The target was a plant O-methyltransferase dimerisation domain-containing protein from Actinomycetes, possibly a single domain of it.

Target sequence: MSTATQTMEQHEIIWTLTNHVVVSRSVHVVAEFGVADHIDDEVVSVKQLASACAANPDALDRVLHLLAAHGIFERHADGYRHTEASRLLCTEHPRSMVPSPA

Starting nanobody, numbered sequentially along the chain: QVQLVESVGGLVQPGDSLRLSCAASGPTSRVKLVAWFRQVPGKEREFVSHINPRGNAIYADSVEGRFTISRDSAKRTVYLQMNTLAPEDTAAYYCAAITRLRGDLTEAEAWDSWGQGTLVTVSS

Modelled complex:
């Protein structure tokens, strides 16, 4: 590893911790709004997801875009579809990581 | 096929409240959203509100603050509480359901199950 890499590693430690919090909060947002339950086996648009979840579409897109960079959902030009990881956020998945709605 | 039955509407005076219910039967576990639409004779069906299984709701601007959509999952029933009714709210009210997201959810064409409709008249 280069000297420039070591210097960036010091800054990246702080950035990584900050980013980890943002990614974790993004997973909680998706779970809270039940976004994963509205995605079937096809691509679903952000407009449709936001409407179905009563969420702000720009905010939802930013959350889904971030999660897709981490393999939670797959981003397409016309929306998002499931990955194996994002299916764990569906309420009815056998290994769901989201509590059933009240 | 999901079946939807609206409650009896009514004739009310301006400022009154009325609550409509929509009872769902059939394969209701696949329902993604339930909506209310309304139609004045000679006009297209107008979006009023929809609600998801978690209770999150969206309203048309014309009714927000006056109408409240809610649900009772045990009874498989969705309600529309209509407060501060005005003559402009006179319409046939329809319950609708969708099992797969498609199209624009504020347009009637996106919805694949419909009730028979119920008339609400607000006297002028």
């Amino acid at each position: 590893m280069s000297t420039a890499t070591q210097t960036m590693e010091q800054h990246e430690i702080i950035w990584t911790l900050t980013n980890h919090v943002v990614v974790s909060r993004s997973v909680h947002v998706v779970a809270e709004f039940g976004v994963a339950d509205h995605i079937d086996d096809e691509v679903v648009s952000v407009k449709q997801l936001a409407s179905a979840c009563a969420a702000n579409p720009d905010a939802l897109d930013r959350v889904l875009h971030l999660l897709a960079a981490h393999g939670i959902f797959e981003r397409h030009a016309d929306g998002y579809r499931h990955t194996e990881a994002s299916r764990l956020l569906c309420t009815e998945h056998p290994r769901s990581m989201v509590p059933s709605p009240a | 096929q999901v079946q939807l039955v609206e409650s009896v509407g009514g004739l009310v005076q301006p400022g009154d409240s009325l609550r409509l219910s929509c009872a769902a039967s059939g394969p209701t576990s696949r329902v993604k959203l339930v909506a209310w639409f309304r139609q004045v004779p000679g006009k297209e069906r107008e979006f009023v509100s929809h609600i998801n299984p978690r209770g999150n709701a969206i309203y048309a601007d014309s009714v927000e603050g006056r109408f409240t959509i809610s649900r009772d999952s045990a009874k498989r029933t969705v309600y529309l509480q209509m407060n501060t009714l005005a003559p402009e709210d006179t319409a046939a009210y329809y319950c609708a359901a969708i099992t797969r997201l498609r199209g624009d959810l504020t347009e009637a064409e996106a919805w694949d199950s419909w009730g028979q409709g119920t008339l609400v008249t607000v006297s002028s």

All structures and effects on binding below are a computational model's best guesses, and none was measured.

The first variant changed I to V at position 58, in the binder's CDR2, where I58 lay against target S51 and A54. Predicted binding after this mutation was essentially unchanged. The shorter V58 kept A54 but no longer reached S51, suggesting that this contact mattered little. The starting design remained the current lead.

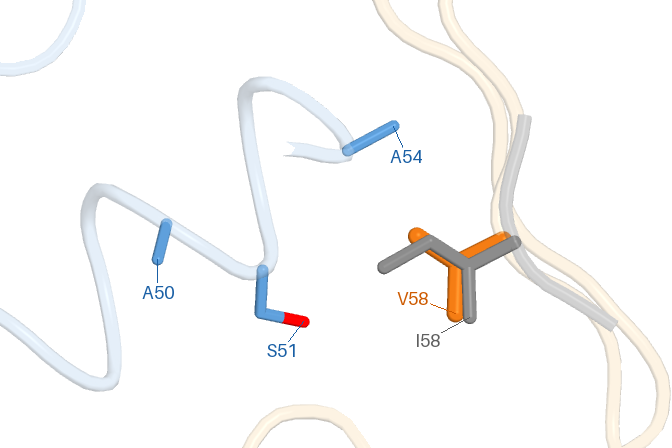
I to V at binder position 58 near target S51 and A54, with the old side chain gray, the new one orange and target residues blue. Only one of the repeated predictions is pictured each time, with dashes for its possible hydrogen bonds; the text counts only contacts that most of the models share.

In CDR3, R100 formed a salt bridge with target D40. The mutation R to K at position 100 gave a predicted affinity that was about the same. K100 paired with target E42 instead, so this acidic loop seemed to accept either positive side chain. The lead kept R100.

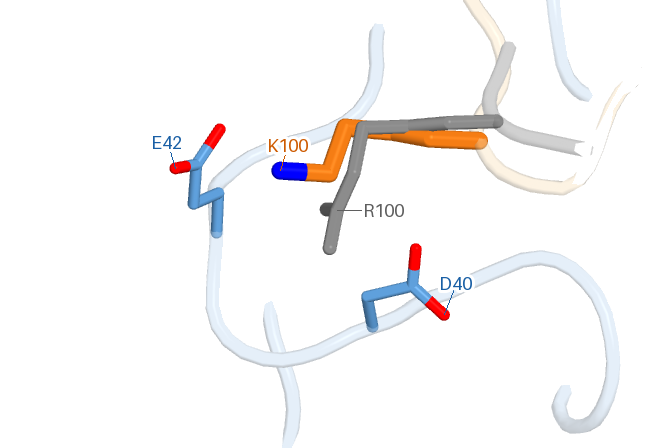
R to K at binder position 100, with target D40 and E42.

Next came P to L at position 53, a CDR2 residue with no consistent target contact. Predicted affinity, with the current lead as reference, increased greatly. L53 only grazed target D37, T91 and P101, but the surrounding interface shifted. Binder N52 gained hydrogen bonds to target H38 and the F33 backbone, and binder L33 settled against H38. Binder K32 let go of target D37 and D40, and binder R54 left target P101. Removing the rigid proline may have let CDR2 seat better. This variant became the current lead.

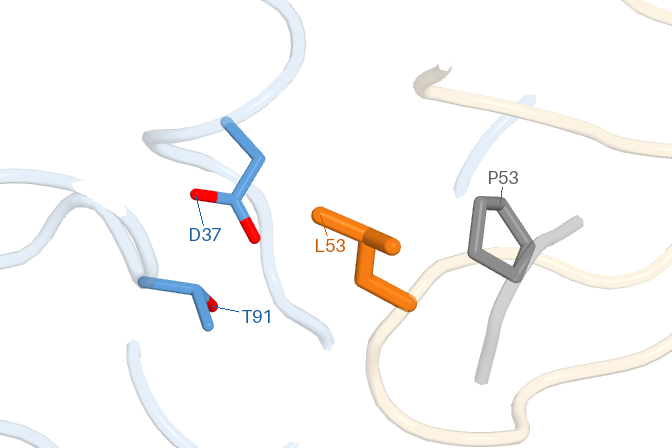
P to L at binder position 53, with target D37 and T91.

Binder L101, in CDR3, rested against target H38, Q48, L49 and A52. When L to T at position 101 was introduced, modelled binding improved. T101 still touched H38 and Q48 and added a hydrogen bond to H38. Binder L53 also closed onto target T91, though binder N52 lost its bond to the target A52 backbone. A small hydroxyl-bearing residue probably suited the polar H38 and Q48 better than leucine did. The mutation joined L53 in the current lead.

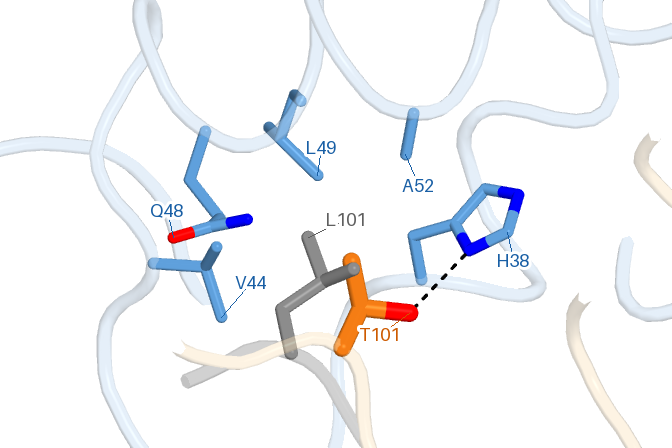
L to T at binder position 101, with target H38, Q48, L49 and A52.

Further along CDR3, L to A at position 105 shortened a side chain that leaned on target A52. Predicted binding fell sharply. A105 only brushed target S51, and the binder lost the bond from N52 to target H38, along with the contacts of L53 with target T91 and framework S73 with target P101. The leucine's bulk may have braced the whole binder against the target, and it was retained.

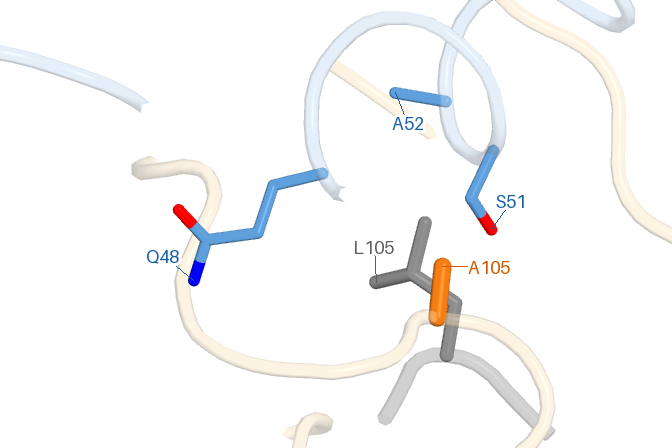
L to A at binder position 105, with target Q48, S51 and A52.

In CDR2, R54 lay along target F33 and G34 and hydrogen-bonded to target T91 and the P99 backbone. Changing R to T at position 54 compromised the computed affinity. T54 bonded to the backbone of target E32 and G34 but did not reach T91 or P99, and binder S73 lost its hold on target P101 and A102. Arginine's reach may have helped secure the target's C-terminal tail. R54 stayed.

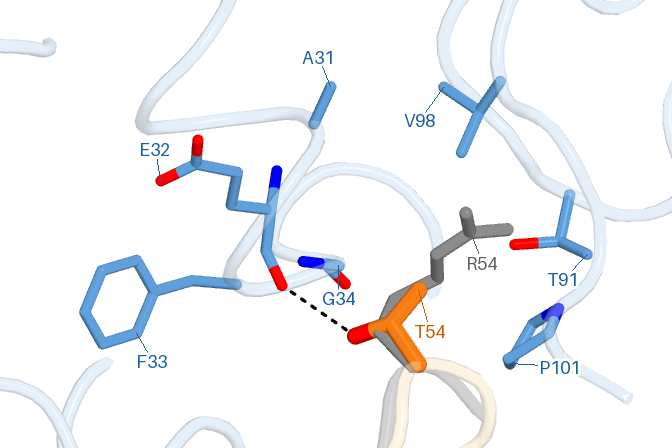
R to T at binder position 54, with target E32, F33, G34 and T91.

The mutation T to M at position 101 replaced the binder residue that touched target H38 and Q48 and hydrogen-bonded to H38. Relative to the current lead, predicted affinity decreased. M101 made contact with target H38, Q48 and A52, but the hydrogen bond was gone, as was the salt bridge from binder R100 to target D40. Extra nonpolar contact apparently did not make up for the hydroxyl, so T101 was kept.

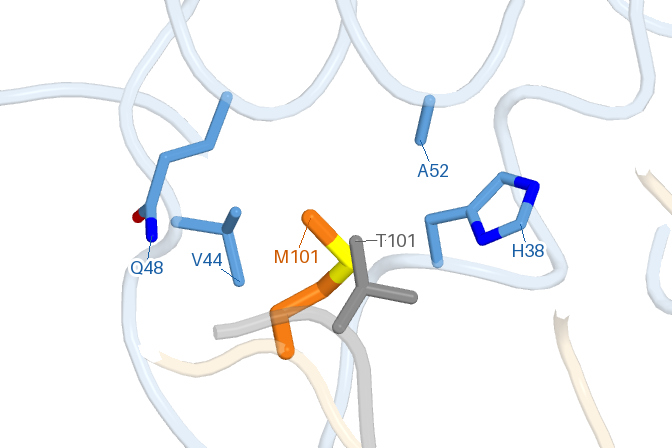
T to M at binder position 101, with target H38, Q48 and A52.

Binder N56, in CDR2, hydrogen-bonded to the backbone of target E32 and F33 and sat against target F33 and C53. With N to F at position 56, modelled binding weakened. F56 lay against E32 and F33 without bonding to either. Binder N52 traded its bond to target H38 for one to the target A52 backbone, and binder H50 and L53 lost contacts. The exposed backbone here probably needed a polar partner, which the ring could not supply. The lead stood.

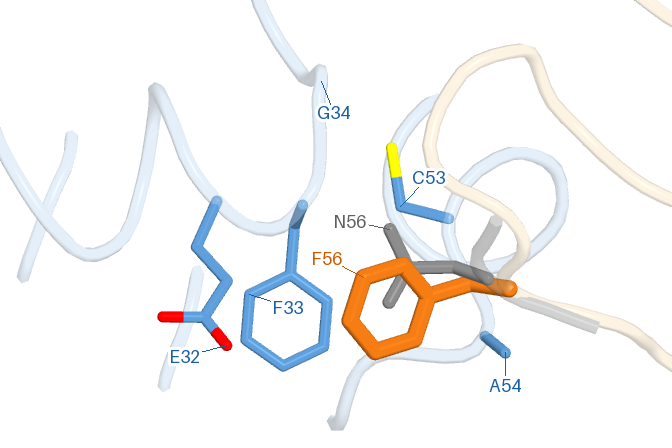
N to F at binder position 56, with target E32, F33 and C53.

In CDR1, L to Q at position 33 altered a residue nestled against target H38 and A52. Predicted binding after the mutation was greatly reduced. Q33 stayed on A52 and hydrogen-bonded to its backbone, but it left H38, and binder S73 came off target P101. The new bond seemed a poor exchange for nonpolar cover over the histidine ring, and L33 remained.

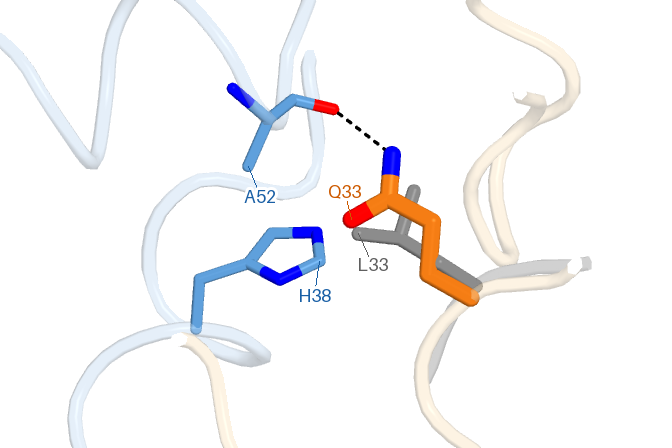
L to Q at binder position 33, with target H38 and A52.

Binder N52 hydrogen-bonded to target H38 and the F33 backbone. Introduced into the binder, N to F at position 52 gave a much poorer predicted affinity. The variant could not be placed reliably on the target, so its contacts were unknown. Plausibly, the ring was too large for the site and could not replace the amide's bonds. It was not carried forward.

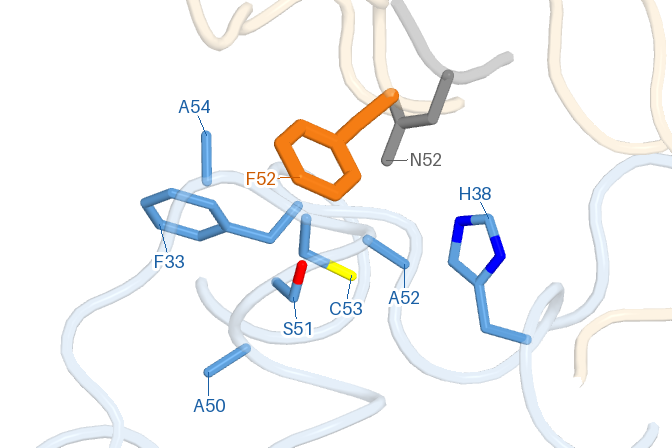
N to F at binder position 52, overlaid on the lead's pose, with target F33, H38 and A52.

Another variant put R to F at position 54, where the arginine touched target F33 and G34 and bonded to T91 and the P99 backbone. Against the current lead, computed affinity dropped steeply. F54 lay against target G34, T91, V98 and P101 but made no hydrogen bonds, and binder H50, L53 and N56 lost contacts. A rigid ring probably could not stand in for a long chain with a polar tip, and may have displaced the rest of CDR2. R54 was retained.

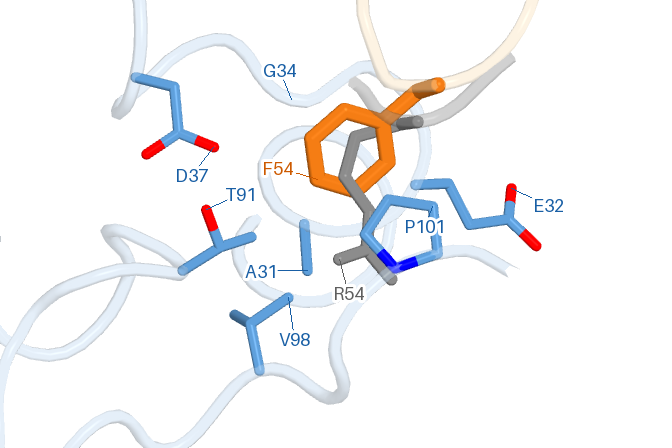
R to F at binder position 54, with target G34, T91, V98 and P101.

The same arginine, spanning target F33, G34, T91 and P99, was then changed from R to K at position 54. Modelled binding was weakened. K54 kept the bond to the P99 backbone and touched target E32, F33, G34 and V98. However, it missed T91, and binder S73 again lost target P101 and A102. Positive charge alone seemed insufficient, pointing to a role for arginine's broad guanidinium group. The lead was unchanged.

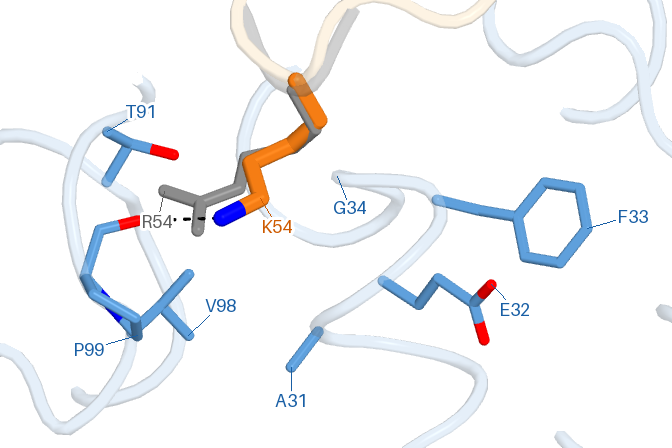
R to K at binder position 54, with target F33, G34, T91 and P99.

The mutation N to P at position 52 replaced the binder amide bonded to target H38 and the F33 backbone. Predicted binding was far weaker, and no dependable pose emerged. Proline, like phenylalanine, lacked the side-chain hydrogen bonding of asparagine, and it may also have distorted the loop. N52 stayed.

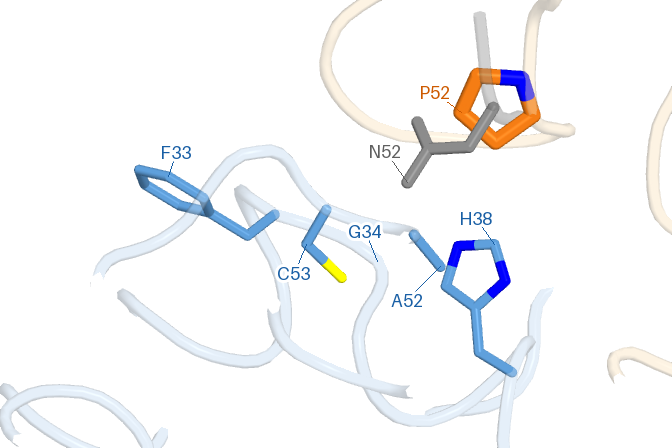
N to P at binder position 52, with target F33, G34 and H38.

With N to G at position 56, the binder gave up the side chain that met target E32, F33 and C53. This lowered the predicted affinity. G56 scarcely reached target A54, and binder N52 lost its bonds to target F33 and H38. Binder L53 and R54 gained contact with target P101, and N52 a bond to the target A52 backbone, but these apparently did not compensate. A polar side chain at 56 likely helped hold CDR2 in place, and the variant was set aside.

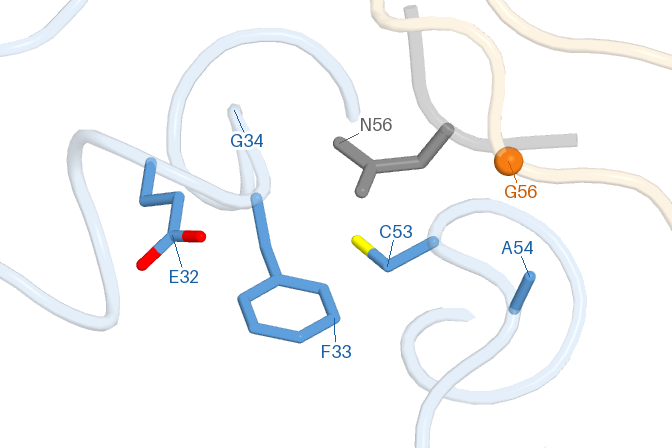
N to G at binder position 56, with target E32, F33, C53 and A54.

Back in CDR3, T to I at position 101 replaced the threonine that touched target Q48 and bonded to H38. Computed affinity, relative to the current lead, decreased greatly. I101 contacted target H38, Q48 and A52 with no hydrogen bond, and the backbone of binder G103 lost its bond to Q48. Since isoleucine is branched like threonine, the result again suggested that the hydroxyl and small size mattered. T101 was kept.

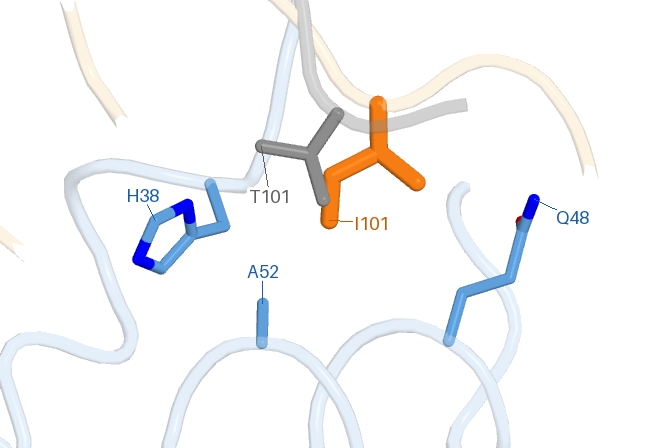
T to I at binder position 101, with target H38, Q48 and A52.

The mutation N to R at position 56 replaced the asparagine that bonded to the target E32 and F33 backbone and touched F33 and C53. In the current lead, it improved modelled binding. R56 still lay against F33 and C53, but bonded to the backbone of target C53 and A54 instead. Binder N52 regained its bond to the target A52 backbone while keeping H38, and binder H50 left A52. Unlike F or G, arginine could both pack and donate hydrogen bonds, probably to carbonyls exposed at the end of this helix. This variant became the lead.

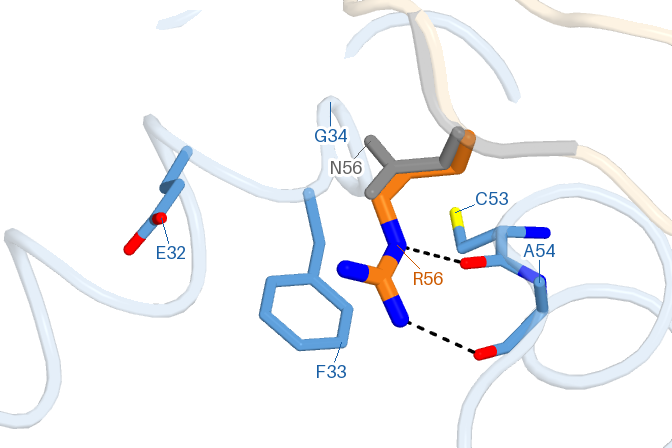
N to R at binder position 56, with target E32, F33, C53 and A54.

The best design overall carried P to L at position 53, L to T at position 101 and N to R at position 56. It was predicted to bind far better than the starting nanobody, with a confidently modelled interface.

Final sequence: QVQLVESVGGLVQPGDSLRLSCAASGPTSRVKLVAWFRQVPGKEREFVSHINLRGRAIYADSVEGRFTISRDSAKRTVYLQMNTLAPEDTAAYYCAAITRTRGDLTEAEAWDSWGQGTLVTVSS

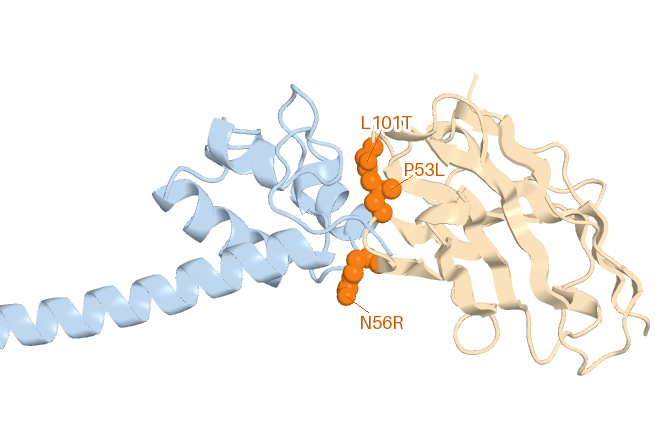
The final complex, with the target pale blue, the binder pale orange and the side chains that differ from the start as orange spheres.

The predictions favored a binder that surrounded target H38, with small polar side chains at binder positions 52 (N) and 101 (T) for hydrogen bonds and a nonpolar L33 against the ring. They favored arginine at binder 54, along target E32 to G34 and reaching P99, and at binder 56, against target F33 and the C53 and A54 backbone. Leucine was preferred to proline at binder 53, and to alanine at binder 105, over target S51 and A52. Binder 58 accepted I or V, and binder 100 accepted R or K near target D40 and E42.

The models argued against nonpolar replacements at binder 52, 54, 56 and 101, even where they added packing. They also disfavored glutamine at 33, glycine at 56, and threonine or lysine at 54. Weaker predicted binding often came with the loss of binder N52's bond to target H38 or binder S73's hold on the target's tail, so both appeared worth preserving.